# Nanobody substitutions against a 4-carboxymuconolactone decarboxylase

Target, 4-carboxymuconolactone decarboxylase from Kordiimonadaceae bacterium: MSEKFDKGMEIRRKVLGDAHVDKSFANKTEFDADFQDFITETAWGSTWSREGILSHRDRSLLTLCLLAAGGNEAEFELHLRATVNTGATKEEVREMLMHTAVYAGIPVANHYIKIAKEIYDEMESE

Starting nanobody, numbered sequentially along the chain: QVQLVESGGGLVQAGGSLRLSCAASGSIKRPGVMGWYRQAPGKQRELVAAITREGSTDYADSVKGRFTLSRDNAKNTVYLQMNSLKPEDTAVYYCNVRSIYAYWGQGTQVTVSS

In silico complex, binder last:
């Protein structure tokens, strides 16, 4: 395995949590094995692994904004739950979605505010 | 009510050690990121060290190798072991807990004399 893969896996577990990563890899088959390696090396090993300028908190907010703008609900939920590991707070997520409304459209932001409210209600009750 | 209870500050000679602790109590049942910031007179508050629930740590360059952050998830308590202290470590140290919300301690003074 490459150095980039090993670093990517370390970061992936740090951000998404061991339980999530273990479940993803338990569900992996020959069909998606190369794609999972690609995700680990690129998203995690090549961007999230970069240090010194953007923190994991910053990268969470950027990622959430892009996922909302692109309509990726499942990944938005995953990354919103991950904010407890990266340190992006509910207030910071609200401000990011306010910004999203200006640059991606009010209907998109309204949809993702509703999703975020439901997810935060679940997380606060745990 | 969320409460952060800080302890362990004080006066110490250069080269000495101190251990800070911060216990999260009240409604915070599962704190996410816990850590310490510090602020010296006339300077901006800066990150000292942070630790995730799973134990991953991040340290300011100025303290690497001298300070060690650890946490006890059963007690929701974070500990900062500060070794080889220097006068430039003199500051008010603030506990910070980030989960769904951000929480700050009242601050504890650390003074390192030459």
């Amino acid at each position: 395995m490459s150095e980039k893969f090993d670093k990517g896996m370390e970061i992936r577990r740090k951000v998404l949590g061991d339980a999530h990563v273990d479940k993803s890899f338990a569900n992996k088959t020959e069909f998606d094995a190369d794609f999972q390696d690609f995700i680990t090396e690129t998203a995690w090993g090549s961007t999230w692994s970069r240090e010194g300028i953007l923190s994991h908190r910053d990268r969470s907010l950027l990622t959430l904004c892009l996922l909302a703008a692109g309509g990726n609900e499942a990944e938005f939920e995953l990354h919103l739950r991950a904010t407890v590991n990266t340190g992006a707070t509910k207030e910071e997520v609200r401000e990011m979605l306010m910004h999203t409304a200006v640059y991606a459209g009010i209907p998109v932001a309204n949809h993702y505010i509703k999703i975020a409210k439901e997810i935060y209600d679940e997380m606060e009750s745990e | 009510q969320v409460q952060l209870v800080e302890s362990g500050g004080g006066l110490v000679q250069a080269g000495g050690s101190l251990r800070l602790s911060c216990a999260a109590s009240g409604s915070i049942k599962r704190p996410g990121v816990m850590g310490w910031y510090r602020q010296a007179p006339g300077k901006q508050r800066e990150l000292v060290a942070a630790i995730t629930r799973e134990g991953s740590t991040d340290y300011a360059d100025s303290v690497k190798g001298r300070f060690t952050l650890s946490r006890d998830n059963a007690k929701n308590t974070v500990y900062l072991q500060m070794n080889s202290l220097k006068p430039e470590d003199t500051a008010v140290y603030y506990c910070n807990v980030r989960s769904i919300y951000a929480y700050w301690g009242q601050g504890t003074q650390v003074t390192v004399s030459s």

None of these binders was made or assayed, and all structures and binding effects were computed.

1. Ile100Lys was predicted to impair binding severely. In the starting design, which served as the reference, Ile100 of CDR3 packed against the target's helical residues Lys90, Tyr120, Met123 and Glu124, and formed a backbone-to-backbone hydrogen bond with Lys90. The mutant could not be placed reliably. A charged side chain probably suited this partly nonpolar pocket poorly, especially beside another lysine.

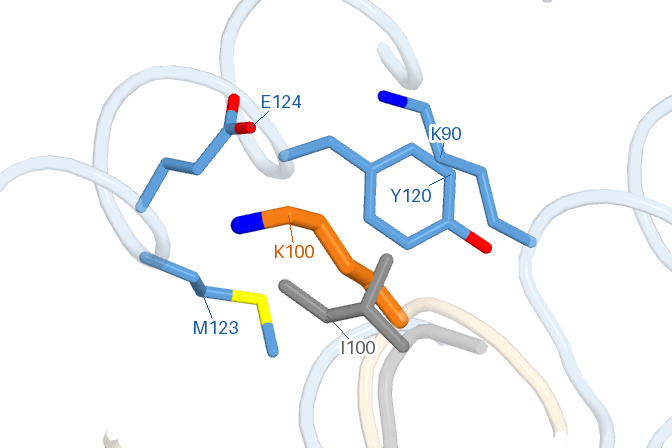
Ile100Lys beside target Lys90, Tyr120, Met123 and Glu124, with the old side chain in gray, the new one in orange and target residues in blue. Each close-up shows one of several predicted models, with close polar atoms joined by dashes; the text follows the consensus of the predictions, so the two can differ.

2. With Thr57Phe/Tyr101Ala, computed binding went down sharply. Thr57 of CDR2 had only grazed target Lys14, whereas Tyr101 of CDR3 had rested on target Lys90 and Glu124. No dependable binding geometry emerged. Loss of the aromatic ring was a plausible cause, but its effect could not be separated from the added bulk at position 57.

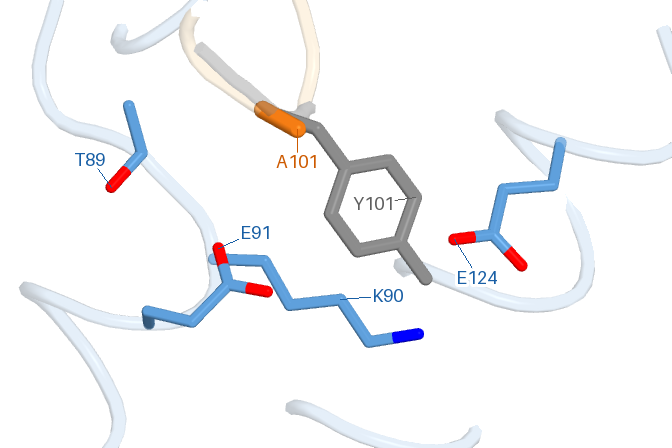
Tyr101Ala with target Thr89, Lys90, Glu91 and Glu124.

3. Ile100Leu was inferior to the reference by the score. Leucine kept the backbone bond to target Lys90 and the packing on Tyr120 and Glu124, but no longer packed on Lys90 or Met123. New contacts from binder Glu54 and Thr57 to target Gly17 and Lys14, respectively, did not compensate. Since the two side chains are isomers, shape appeared to matter as well as hydrophobicity.

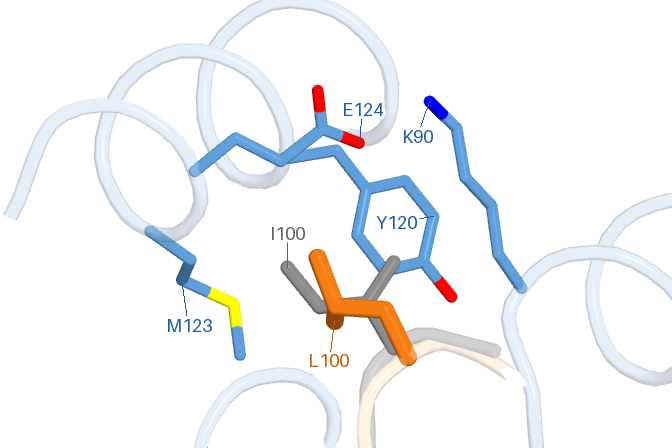
Ile100Leu among target Lys90, Tyr120, Met123 and Glu124.

4. Glu54Gln/Tyr101Phe left computed binding essentially unchanged, and the reference was retained. In CDR2, glutamine removed a negative charge near target Asp18 and lay against target Lys14. Phenylalanine preserved the tyrosine's packing on target Lys90 and Glu124, while binder Arg98 added contact with target Thr89. The tyrosine hydroxyl seemed dispensable in this combination.

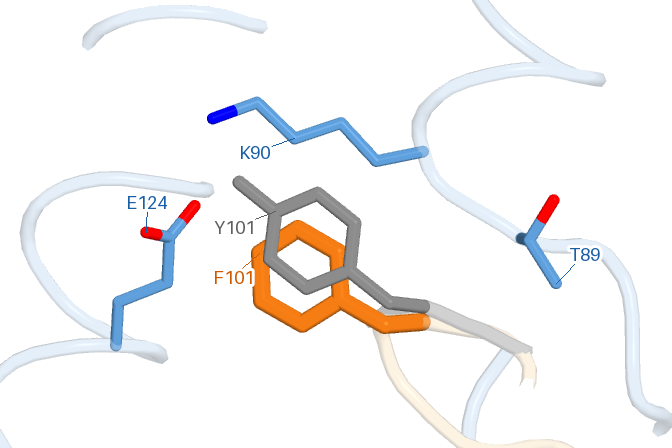
Tyr101Phe with target Thr89, Lys90 and Glu124.

5. Thr52Asn was predicted to improve binding, and this mutant became the reference. The CDR2 threonine had made only marginal contact with target Asn85. Asparagine packed against that residue and hydrogen-bonded to the target backbone at both Lys14 and Asn85, suggesting that its amide had the reach and geometry to bridge two helices. Binder Arg30 also gained a salt bridge to target Glu126.

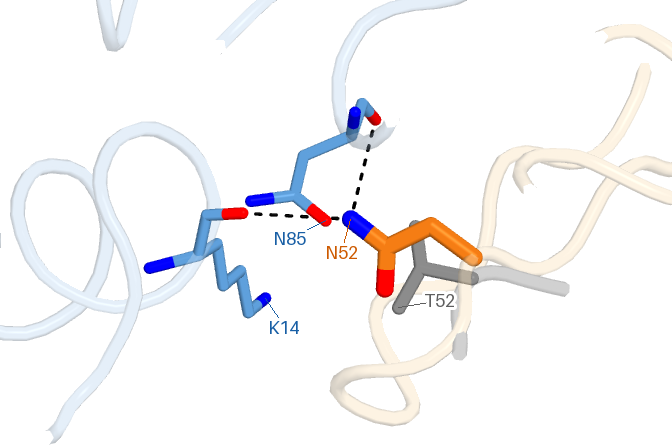
Thr52Asn with target Lys14 and Asn85.

6. Computed binding fell steeply with Arg98Asp. Arg98 of CDR3 had formed a salt bridge with target Glu92, packed on target loop residue Gly87 and hydrogen-bonded to its backbone, despite the like charge of target Arg57 nearby. The mutant's position on the target was uncertain. Aspartate presumably was too short to replace these contacts and was repelled by Glu92.

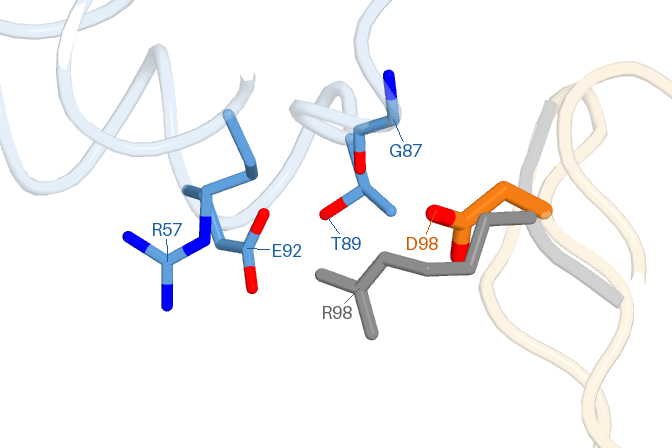
Arg98Asp laid onto the reference pose, with target Arg57, Gly87, Thr89 and Glu92.

7. Arg98Leu was also far inferior by the score. Leucine still packed on target Gly87 but could form neither the hydrogen bond nor the salt bridge, and binder Asn52 lost its contacts with target Lys14 and Asn85. New interactions, including a backbone bond between binder Val33 and target Val84, were insufficient. Both substitutions at position 98 implied that arginine's polar contacts helped hold the whole binder in place.

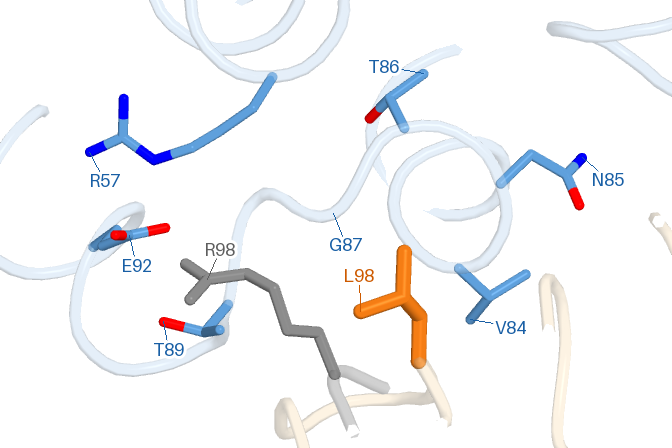
Arg98Leu with target Arg57, Val84 through Gly87, Thr89 and Glu92.

8. Ile100Leu/Tyr101Ser was predicted to impair binding. This time leucine reproduced the isoleucine's contacts. Serine, however, only brushed target Thr89 and Glu91, whereas the reference tyrosine had packed on target Lys90 and Glu124 and by now also hydrogen-bonded to Glu124. Binder Arg53 gained packing on target Val84, and binder Arg30 lost its salt bridge. Because Ile100Leu alone had been unfavorable, the decline could not be assigned to serine.

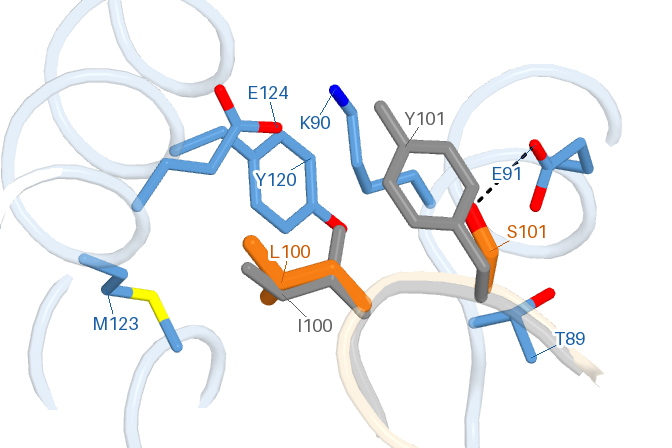
Ile100Leu/Tyr101Ser with target Thr89, Lys90, Glu91, Tyr120, Met123 and Glu124.

9. Ile100Arg caused a large drop in computed binding and yielded no trustworthy model of the complex. As with lysine, a long cationic side chain apparently could not replace the compact isoleucine against target Tyr120 and Met123, even with acidic Glu124 at hand.

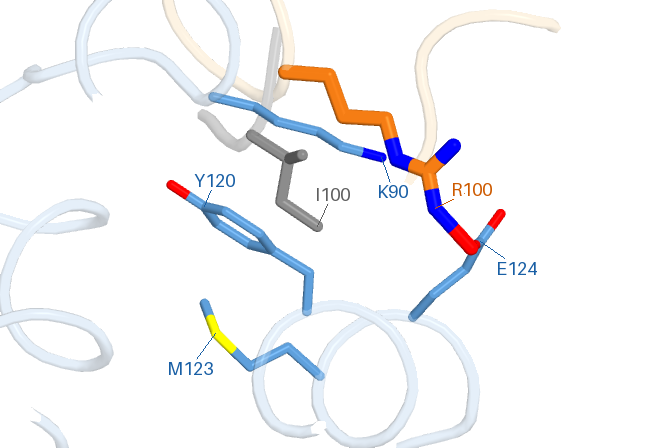
Ile100Arg beside target Lys90, Tyr120, Met123 and Glu124.

10. Glu54Gln alone was about equal to the reference by the score and was not adopted. Glutamate had packed on target Gly17, close to the like charge of Asp18, while glutamine packed on target Lys14 instead. Either the repulsion was minor or its relief was offset by the exchange of contacts.

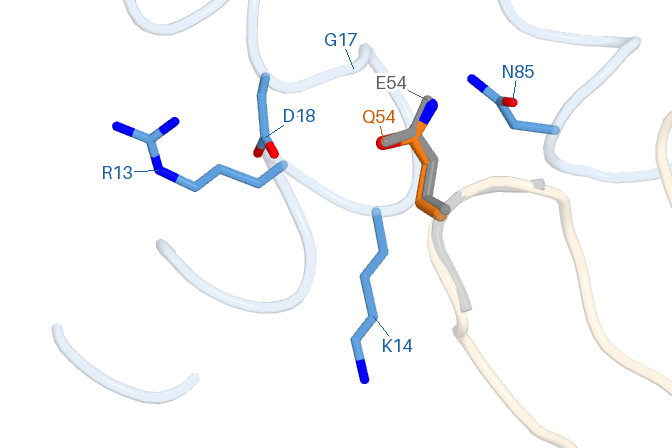
Glu54Gln with target Arg13, Lys14, Gly17, Asp18 and Asn85.

11. For Asn52His/Tyr101Lys, computed binding went down greatly. The substitutions removed the amide bonded to target Lys14 and Asn85 and the ring lying on target Lys90 and Glu124, and no credible pose was found. Histidine may have fitted the backbone groups poorly, or the new lysine may have been repelled by Lys90. The pair did not distinguish these explanations.

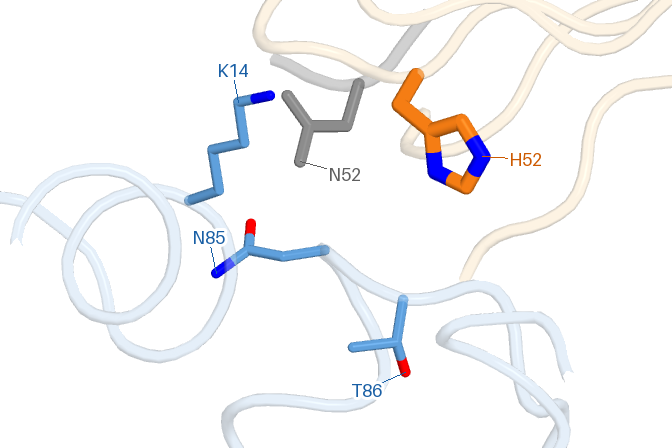
Asn52His with target Lys14, Asn85 and Thr86.

12. Lys29Arg had no clear effect on predicted binding and was not carried forward. The CDR1 lysine had lain against Glu126, the last residue of the target sequence, and arginine instead hydrogen-bonded to the target backbone at Glu124 and Glu126. Bonds to an exposed, possibly mobile chain end may have been worth little.

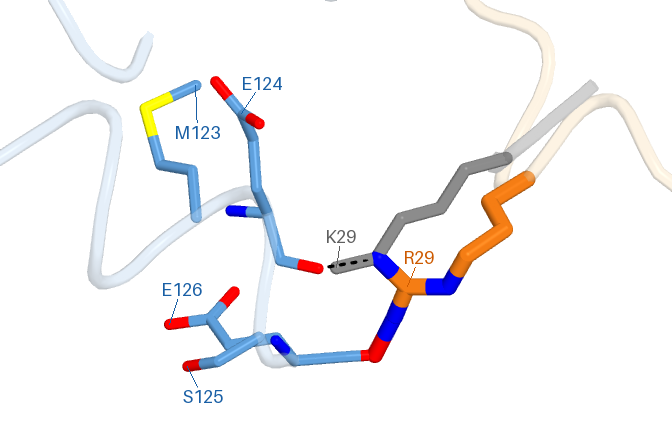
Lys29Arg with target Met123, Glu124, Ser125 and Glu126.

13. Glu54Lys lowered computed binding. Lysine turned the like-charge pairing with target Asp18 into a salt bridge and packed on target Lys14 instead of Gly17. However, binder Asn52 lost its bond to target Lys14 and its packing on Asn85, and binder Arg30 lost its salt bridge to target Glu126. The new ion pair appeared to come at the expense of more valuable contacts.

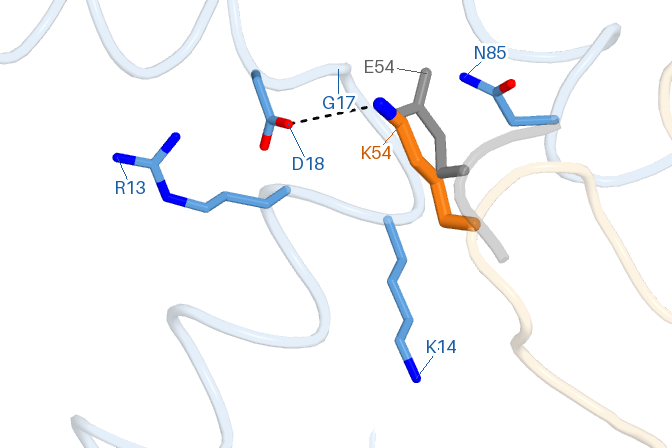
Glu54Lys with target Arg13, Lys14, Gly17, Asp18 and Asn85.

14. Ser56Gly was superior by the score and replaced the reference. The CDR2 serine had packed on target Lys14, which glycine scarcely reached, so the contacts did not explain the gain. Glycine may have let the loop adopt a less strained backbone conformation.

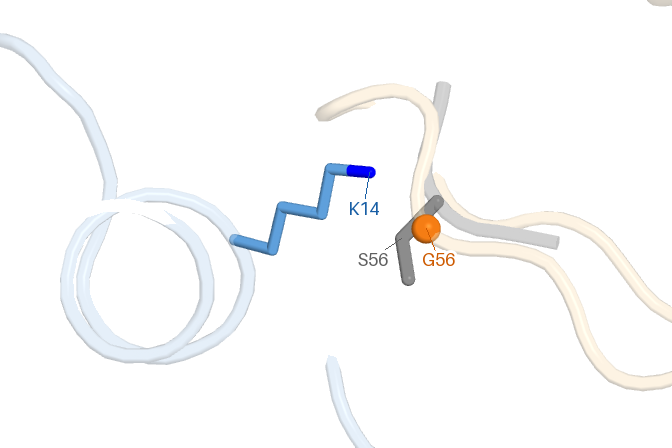
Ser56Gly with target Lys14.

15. Computed binding went up with Arg30Lys/Ser99His, and both substitutions entered the reference. Arg30 of CDR1 had by then kept only a faint contact with target Glu126, and lysine made no persistent target contact. In CDR3, Ser99 had skimmed target Ala88 and Thr89, whereas histidine packed on target Val84. Binder Arg53 also gained packing on Val84 and a hydrogen bond to target Asn85. Better coverage of the nonpolar valine was a likely explanation, although neither substitution was examined alone.

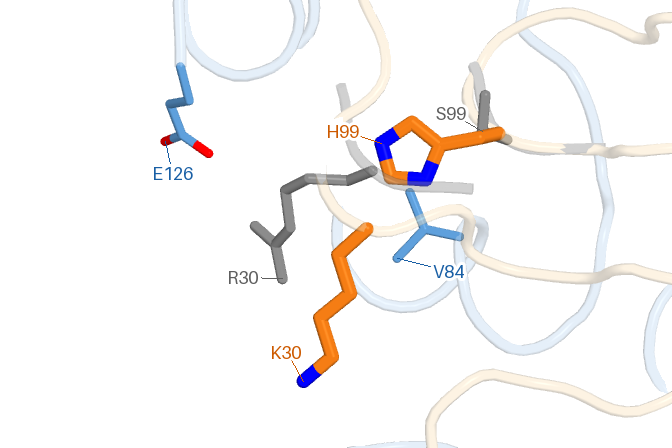
Arg30Lys/Ser99His with target Val84 and Glu126.

16. Ala102Ser made no appreciable difference to computed binding, and alanine was kept. Both residues at this CDR3 position lay at the very edge of contact with target Thr89, and the added hydroxyl found no partner on the target.

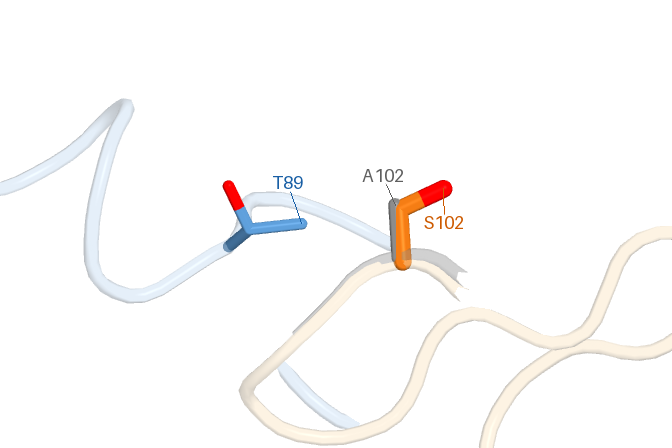
Ala102Ser with target Thr89.

17. Gly55Pro/Tyr101Trp was predicted to impair binding greatly. Proline in CDR2, like glycine, hardly met target Lys14. Tryptophan packed on target Lys90 and Glu91 but gave up the tyrosine's packing and hydrogen bond with Glu124. Binder Arg53 lost its hold on target Val84 and Asn85, and binder Glu54 left target Gly17, despite new packing by binder Val33 and Asn52. A stiffened CDR2, an oversized ring or both could have been responsible.

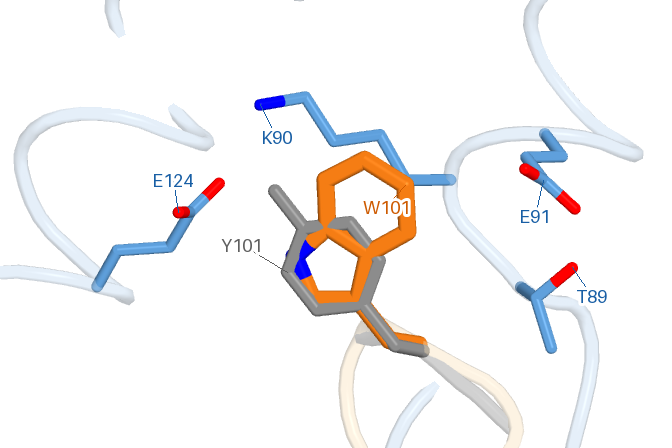
Tyr101Trp with target Thr89, Lys90, Glu91 and Glu124.

The best design was mutant 15, which carried Arg30Lys/Thr52Asn/Ser56Gly/Ser99His. It was far superior to the starting nanobody by the score, and its interface was predicted with confidence.

Final sequence: QVQLVESGGGLVQAGGSLRLSCAASGSIKKPGVMGWYRQAPGKQRELVAAINREGGTDYADSVKGRFTLSRDNAKNTVYLQMNSLKPEDTAVYYCNVRHIYAYWGQGTQVTVSS

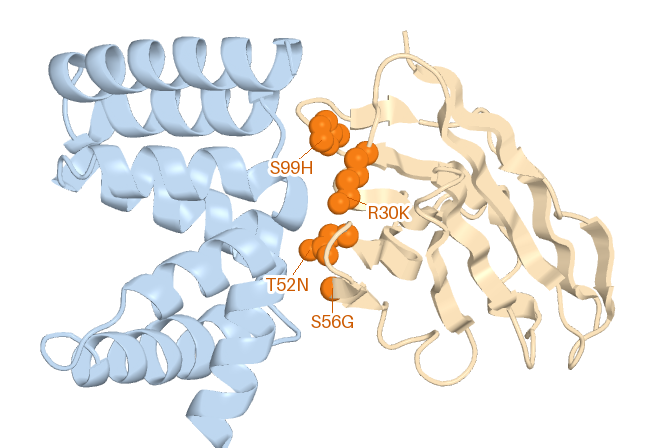
The final complex, with the target in pale blue, the binder in pale orange and side chains that differ from the start as orange spheres.

For this target, the predictions favored an interface anchored by CDR3. Binder position 98 called for arginine, which reached both target Glu92 and the Gly87 backbone. Position 100 called for the branched, nonpolar isoleucine against target Lys90, Tyr120, Met123 and Glu124. Tyrosine, or apparently phenylalanine, suited position 101 over target Lys90 and Glu124, although the evidence came entirely from double mutants.

Around target Lys14, Val84 and Asn85, the predictions favored asparagine at binder position 52 for its backbone hydrogen bonds, and glycine at position 56. Binder His99 and Arg53 covered Val84, and binder Val33 packed on Asn85, though their individual contributions were not established. Conservative changes at binder positions 29, 54 and 102 offered no clear advantage.

The predictions argued against replacing binder Arg98 with an acidic or nonpolar residue, placing a positive charge or even leucine at position 100, and introducing lysine at position 54. New salt bridges and hydrogen bonds were not favored for their own sake, particularly when they disturbed the existing contacts of binder Asn52.